Supplementary note: side-chain swaps in a minibinder against a YgiT-type zinc finger domain-containing protein

The target is a YgiT-type zinc finger domain-containing protein from Bacteria, and the sequence shown may be a single domain of it.

Target sequence: MKCVVCNSSNIELKSVEEEIRSDKDILLIPLEVFVCLSCGERYYDRKTMKKIEEMRSKLKKHDLKVEEVGKVLREHTA

Starting binder, 87 residues: PIDFFSPEVLENAIEMAFSMMKKDGVSVKGVDIEDLSIKDVEKVSVKELSGNAVEAIVKTKNGLQFTITIKREDGNILMSAKVEKRN

Predicted structure:
Amino acid sequence: MKCVVCNSSNIELKSVEEEIRSDKDILLIPLEVFVCLSCGERYYDRKTMKKIEEMRSKLKKHDLKVEEVGKVLREHTA
Amino acid sequence: PIDFFSPEVLENAIEMAFSMMKKDGVSVKGVDIEDLSIKDVEKVSVKELSGNAVEAIVKTKNGLQFTITIKREDGNILMSAKVEKRN
């Protein structure tokens, strides 16, 4: 199996954290996707995309049980 | 840029789609897809859907047809595939 972008055979199924944004919230969800280790291209299937869409909808409704993992900081610029 | 009309790019994309379907446990009644590979492909037809999106219709020797949609966005490849028994 070779990467569509760079033709490398160095592709692995990896657990990654997908970042989902809604308003001022950022949700991280674990996903299992194929990743090219040579160029970084990630491969998403329909099932994974449906999960992302579902989680985005739940985030907008504040209908998620989440753990806060850090703080988001905004720099005040002149 | 990715040329999805290139035979090499299509072959890589089709093999990736097969791997995704196997990972997800996709099955077709009475037809074995676990050993499916590019060697089983008889015909590929490619159609541009939009700028960076194509549809590939893949027909195999064992009578399956795969409809594969491929889109590239910001360093990601979005692939959807469905399979049906045909002919």
């Amino acid at each position: 199996m070779k990467c569509v972008v760079c033709n490398s055979s160095n592709i692995e199924l990896k657990s990654v954290e997908e970042e989902i944004r809604s308003d001022k919230d950022i949700l991280l969800i674990p996903l299992e996707v194929f990743v090219c280790l040579s160029c970084g291209e990630r491969y998403y299937d329909r099932k994974t995309m449906k999960k992302i869409e579902e989680m985005r909808s739940k985030l907008k409704k504040h209908d998620l049980k989440v753990e806060e993992v850090g703080k988001v900081l905004r720099e005040h610029t002149a | 840029p990715i040329d999805f009309f290139s035979p090499e790019v299509l072959e890589n994309a089709i093999e990736m789609a097969f791997s995704m379907m196997k990972k997800d446990g996709v099955s077709v009644k009475g037809v074995d897809i676990e050993d499916l590979s590019i060697k089983d492909v008889e015909k590929v037809s490619v159609k541009e859907l939009s700028g960076n999106a194509v549809e590939a219709i893949v027909k195999t020797k064992n009578g399956l047809q795969f409809t594969i949609t491929i889109k590239r966005e910001d360093g990601n490849i979005l692939m959807s595939a469905k399979v049906e028994k045909r002919n």

Both the structures and the binding outcomes described here are computational predictions, and none of them has been measured.

Round 1 makes the swap L78A in the binder's strand 4. In the starting design, which is the first current lead, L78 rests against the target's M49. The predicted effect is neutral, and L78 stays. A78 still reaches M49, though elsewhere the binder's S19 loses its contacts with the target's M1 and F34, and R72 loses its contact with V5. The smaller side chain probably costs little because the contact with M49 survives the trimming.

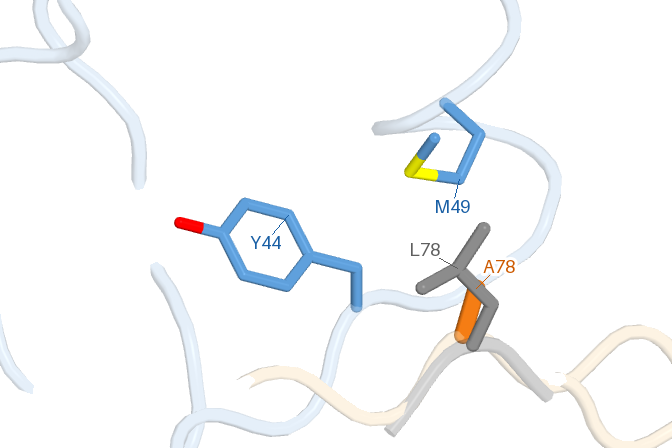
Close-up of L78A with the target's Y44 and M49, showing the old side chain in gray, the new one in orange and the target's residues in blue. Dashes in these pictures mark polar contacts in a single prediction; the text goes by what most predictions agree on, which may be fewer bonds.

Round 2 joins two swaps, M16Y + N76H. M16 sits in the binder's helix 1 and lies against the target's M1, I11, F34 and Y43, a largely greasy patch. N76, in strand 4, touches the target's Y44 and makes a hydrogen bond to E41 through its own backbone. The pair is expected to be a far weaker binder than the current lead, which is kept. The model gives no reliable placement for either new side chain, so there are no new contacts to read. Tyrosine is bulkier and more rigid than methionine and may fit that patch poorly, but the two swaps came together and the loss cannot be assigned to either.

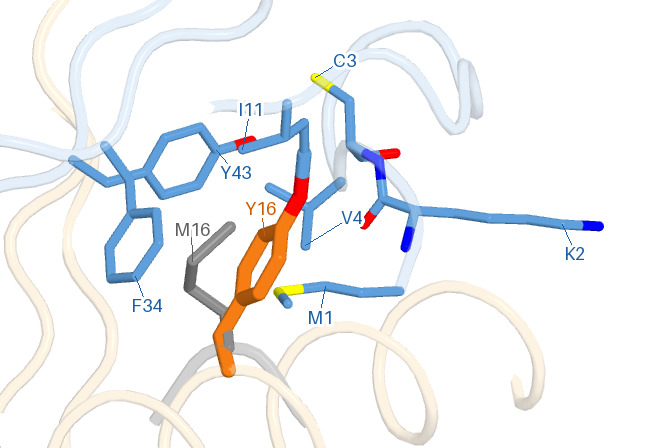
Close-up of M16Y with the target's M1, K2, C3, V4, I11, F34 and Y43.

Round 3 tests E8L + G75A. The binder's E8, in helix 1, hydrogen-bonds to the target's N7. G75, in the loop before strand 4, pairs backbone to backbone with the target's R42. Predicted binding is weaker, and the current lead is unchanged. Again the modelled complex is too uncertain to show what replaces the old contacts. Leucine cannot hydrogen-bond to N7 through its side chain, which may be part of the cost, but the share due to G75A is unknown.

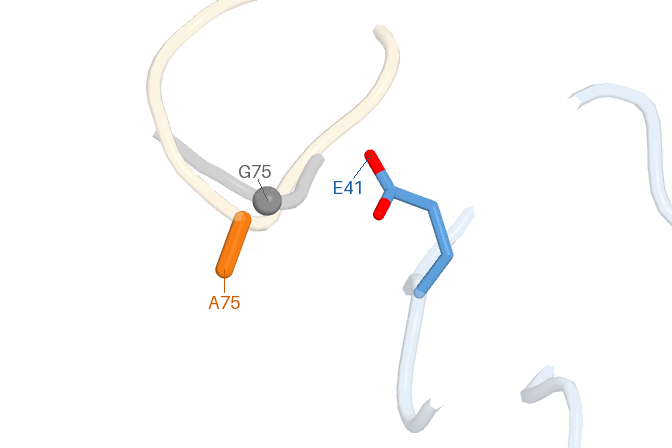
Close-up of G75A with the target's E41.

Round 4 swaps R72L in strand 3. R72 lies against the target's V5 and forms a salt bridge with E41. The variant is predicted to bind worse than the current lead, so R72 remains. No trustworthy pose comes out of the model. The likely reason is charge: leucine could still suit V5, but it has nothing to offer the acidic E41.

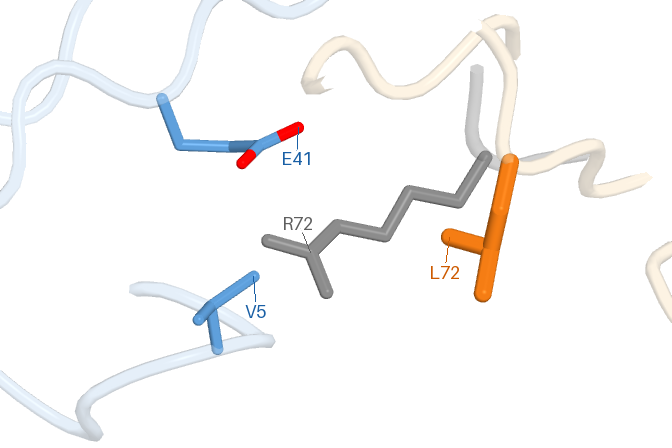
Close-up of R72L with the target's V5 and E41.

Round 5 turns to helix 1 with N12E. N12 touches the target's K2 and V4, and its side chain hydrogen-bonds both to N7 and to the backbone of C3. This swap is predicted to be deleterious, and N12 is retained. The new side chain cannot be placed with confidence. Glutamate is both longer than asparagine and negatively charged, and this round alone cannot say which difference matters.

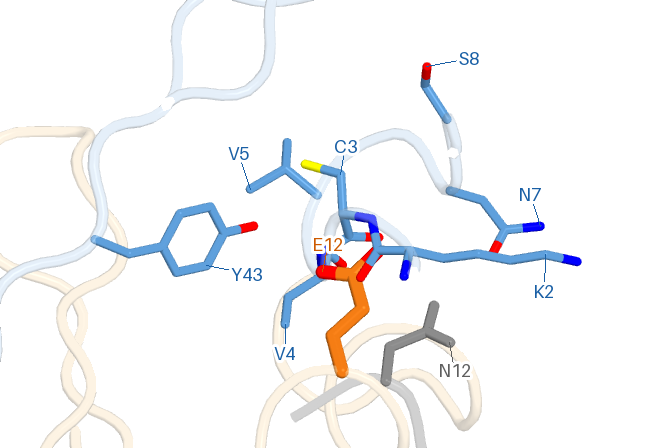
Close-up of N12E, with the variant laid onto the earlier design's pose, and the target's K2, C3, V4, V5, N7, S8 and Y43.

Round 6 combines M16P + I77M. M16 has the same neighbors as before: the target's M1, I11, F34 and Y43. I77, in strand 4, lies against the target's E41 and Y43, and its backbone hydrogen-bonds to E41 and pairs with the backbones of R42 and Y44. The predicted effect is strongly negative, and neither swap is carried forward. The model finds no dependable arrangement for the pair. Proline tends to disrupt helices, which makes M16P a plausible culprit, but I77M is not tested separately.

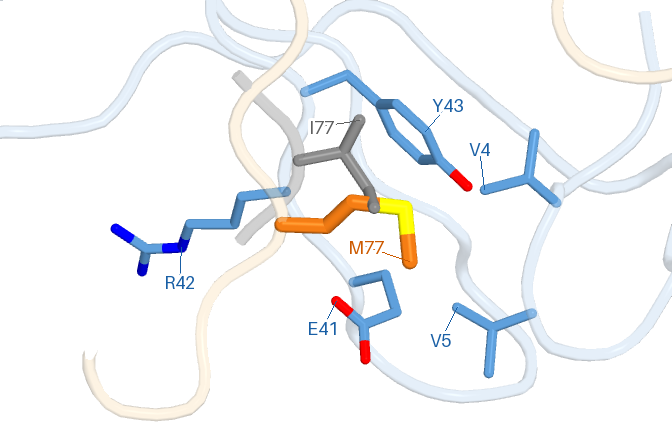
Close-up of I77M with the target's V4, V5, E41, R42 and Y43.

Round 7 is S80D, in strand 4. S80 touches the target's R46 and hydrogen-bonds to it. The swap is predicted to be beneficial, and the design carrying D80 becomes the current lead. D80 stays against R46 and now forms a salt bridge with it, while I2 and F4, at the other end of the binder chain, lose their contacts with the target's V4. The gain probably comes from placing a negative charge beside a positive one.

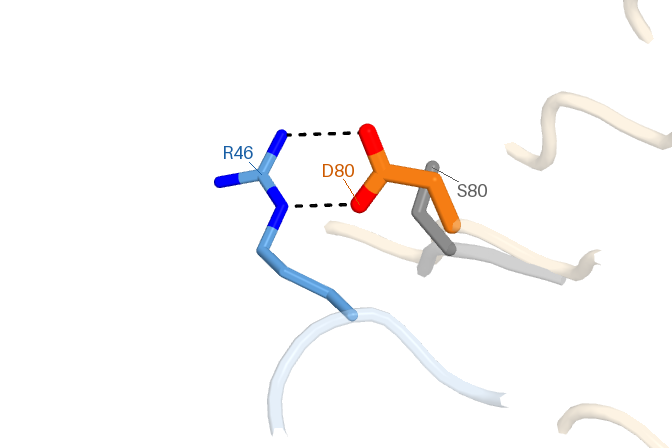
Close-up of S80D with the target's R46.

Round 8 returns to position 12 with N12Q. In the current lead N12 still touches the target's K2 and V4 and hydrogen-bonds to N7 and to the backbone of C3. Predicted binding is far weaker, so N12 stays. Q12 keeps K2 and the hydrogen bond to N7, but loses V4 and the bond to the backbone of C3. Glutamine carries the same amide group as asparagine on a longer chain, so length alone seems enough to spoil the fit here. That may also have counted against glutamate in round 5.

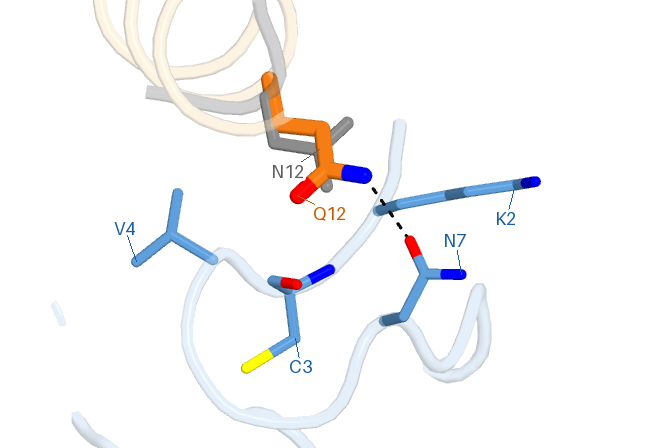
Close-up of N12Q with the target's K2, C3, V4 and N7.

Round 9 reverses a charge in helix 1 with D24K. D24 lies near the target's D45, a pairing of like charges, and also touches K47. The variant is expected to bind about as well as the current lead, which keeps D24. K24 makes only slight contact with D45, and the neighboring K23 gains a hydrogen bond to the backbone of the target's E32. With an acidic and a basic target residue both close by, either charge probably meets one friendly and one unfriendly neighbor.

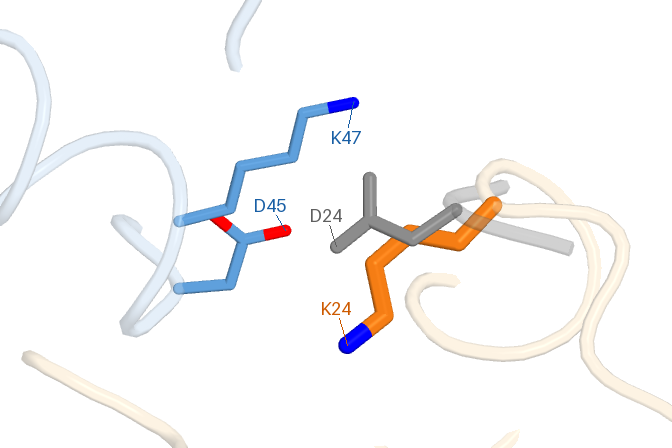
Close-up of D24K with the target's D45 and K47.

Round 10 swaps N76Y in strand 4. N76 touches the target's Y44 and hydrogen-bonds to E41 through its backbone. The variant is expected to be a stronger binder, and it becomes the current lead with D80 and Y76 together. Y76 keeps the backbone hydrogen bond and lies against R42 and M49 as well as Y44. A large aromatic side chain likely helps by covering more of this surface than asparagine can.

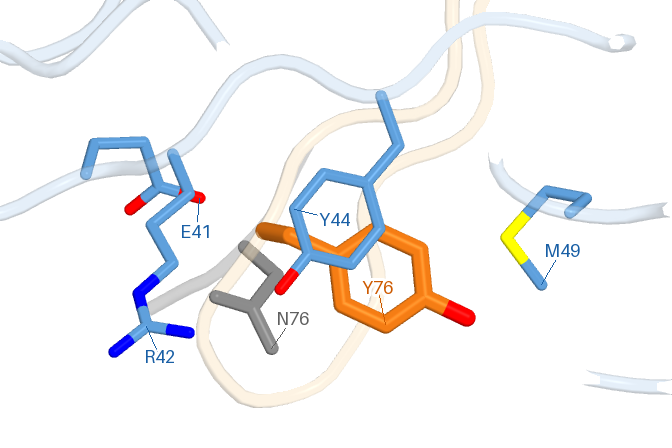
Close-up of N76Y with the target's E41, R42, Y44 and M49.

Round 11 enlarges a helix 1 residue with M20W. M20 touches the target's F34, Y43, Y44 and D45. The swap is predicted to be strongly deleterious, and M20 is kept. W20 touches the same four residues, so its own contacts do not explain the result. Elsewhere, N12 loses its hydrogen bond to the backbone of C3 and M79 loses its contact with Y43. Tryptophan's extra bulk may be disturbing the contacts around it.

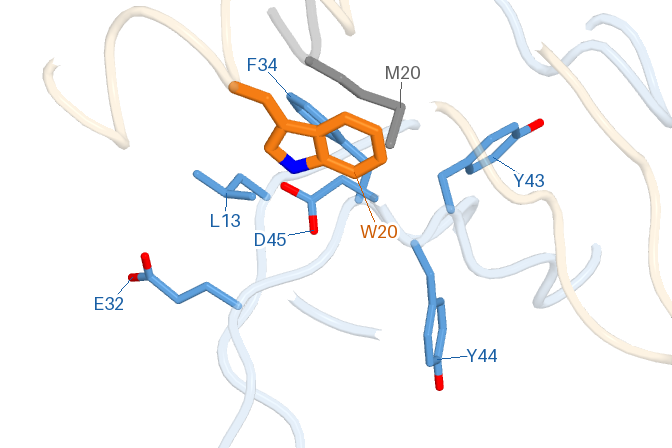
Close-up of M20W with the target's L13, E32, F34, Y43, Y44 and D45.

Round 12 is G75R, in the loop before strand 4. In the current lead G75 only grazes the target's E41 and R42. The swap is predicted to be neutral, and G75 stays. R75 forms a salt bridge with the target's E18, yet this brings no predicted gain, and the contacts do not say why. Position 75 can evidently accept a side chain in this design, which makes G75A a less obvious cause of the loss in round 3, without clearing it.

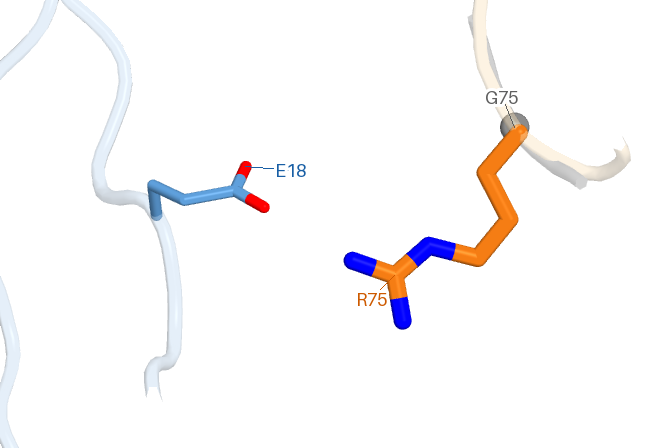
Close-up of G75R with the target's E18.

Round 13 trims helix 1 with E15A. E15 comes only marginally close to the target's M1. Predicted binding is essentially unchanged, and the current lead keeps E15. A15 has the same marginal contact with M1. The likely reason is simply that this side chain does little at the interface.

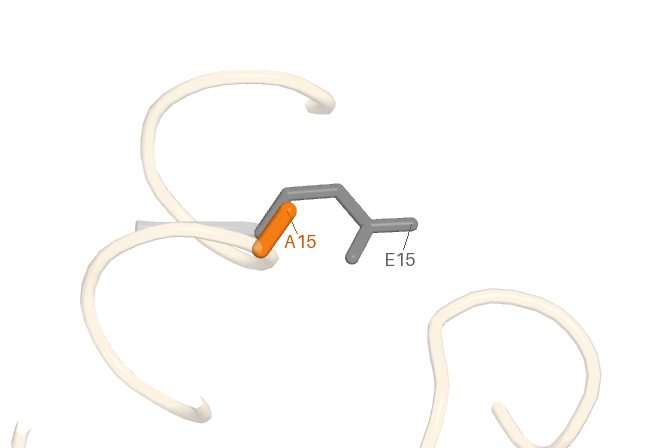
Close-up of E15A, where no target residue is close enough to be drawn.

Round 14 tests position 16 on its own with M16S. M16 touches the target's M1, I11, F34 and Y43. The variant is predicted to bind worse, and M16 is retained. S16 keeps M1 and Y43 but loses I11 and F34, and the nearby S19 loses its contact with M1. Serine is probably too small and too polar to fill a space lined by greasy residues.

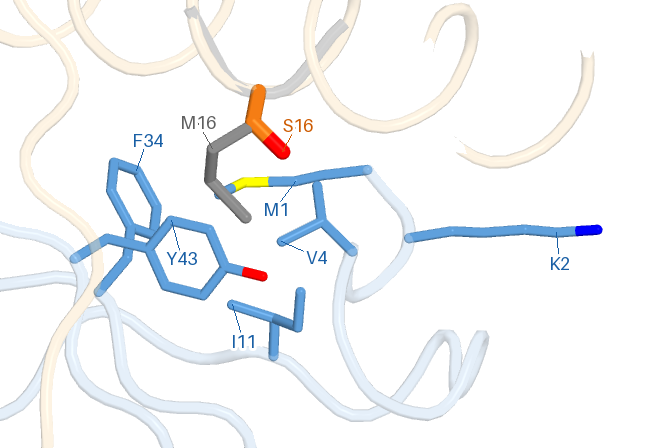
Close-up of M16S with the target's M1, K2, V4, I11, F34 and Y43.

Round 15 swaps Y76M. Y76 touches the target's R42, Y44 and M49, and its backbone hydrogen-bonds to E41. The predicted effect is negative, so Y76 remains. M76 keeps Y44 and the backbone hydrogen bond but loses R42 and M49, and L78 loses a contact with D45. Methionine is greasy but has no aromatic ring, and it seems unable to replace the broad contact that tyrosine makes.

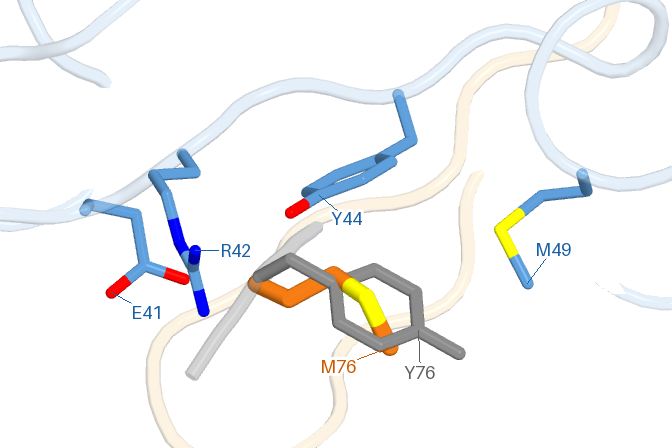
Close-up of Y76M with the target's E41, R42, Y44 and M49.

Round 16 pairs K23R + M79L. K23, in helix 1, lies against the target's L13 and F34. M79, in strand 4, touches Y43 and pairs backbone to backbone with Y44. Predicted binding is stronger, and both swaps enter the current lead. R23 keeps L13 and F34 and adds a salt bridge with D45. L79 keeps the backbone pairing but loses Y43. Elsewhere I2 gains V5, M20 loses D45, and I77 loses its backbone hydrogen bond to E41. The new salt bridge is a plausible source of the gain, but the swaps are not separated.

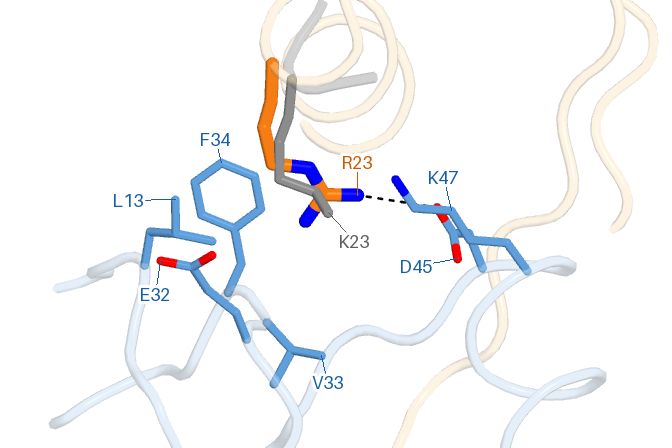
Close-up of K23R with the target's L13, E32, V33, F34, D45 and K47.

Round 17 is A13Y, in helix 1. A13 makes only slight contact with the target's V4. The variant is expected to be a far weaker binder, and A13 stays. The model offers no reliable pose. A large ring in place of a very small side chain probably crowds the space between helix and target.

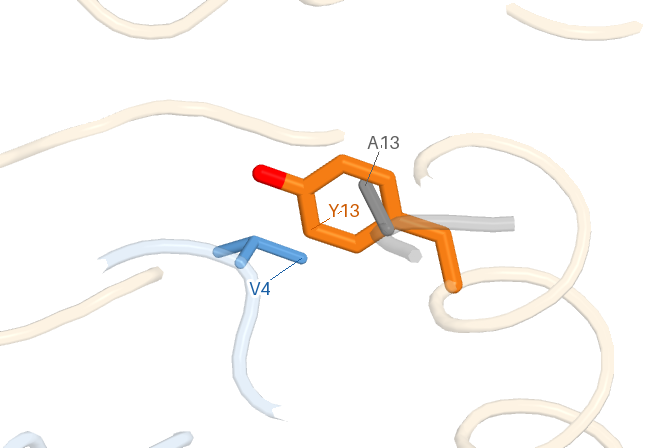
Close-up of A13Y with the target's V4.

The best design overall is therefore the lead from round 16, which differs from the start by K23R, N76Y, M79L and S80D. It is predicted to bind far better than the starting design.

Final binder: PIDFFSPEVLENAIEMAFSMMKRDGVSVKGVDIEDLSIKDVEKVSVKELSGNAVEAIVKTKNGLQFTITIKREDGYILLDAKVEKRN

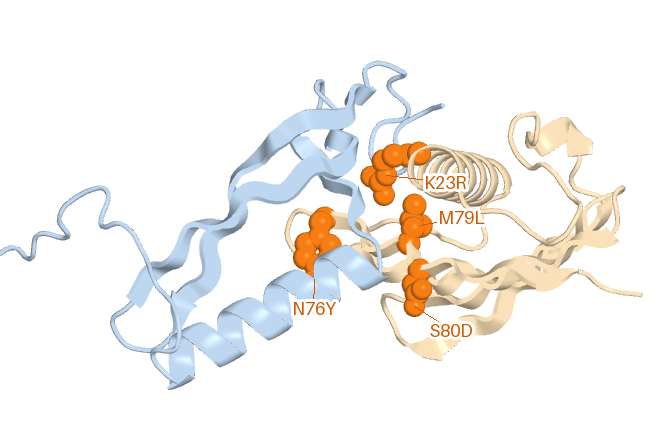
The whole final complex, with the target in pale blue, the binder in pale orange and the side chains that differ from the start as orange spheres.

Taken together, the predictions favor a binder that meets this target with a greasy helix face and a charged, partly aromatic strand edge. On helix 1, position 16 wants a methionine-like side chain against M1, I11, F34 and Y43: serine alone is predicted to weaken binding, and tyrosine and proline each appear in a far weaker pair. Position 20 favors methionine over tryptophan, and position 13 favors a small residue. Position 12 wants asparagine itself, since both longer relatives tried there are predicted to be worse. Position 23 suits a basic residue near D45, with arginine perhaps better than lysine, though that swap came with M79L.

On the strands, the predictions favor arginine at 72 to face E41, tyrosine at 76 to cover R42, Y44 and M49, and aspartate at 80 to pair with R46. I77 contributes many contacts, but its only swap came alongside M16P, so its need for isoleucine is untested. Positions 15, 24, 75 and 78 tolerate the single swaps tried there, and are less promising places to seek gains. The main things to avoid are extra bulk on the helix face, loss of the charge at 72, and the assumption that a new salt bridge always helps: the one at 80 coincides with a predicted gain, the one from R75 to E18 does not.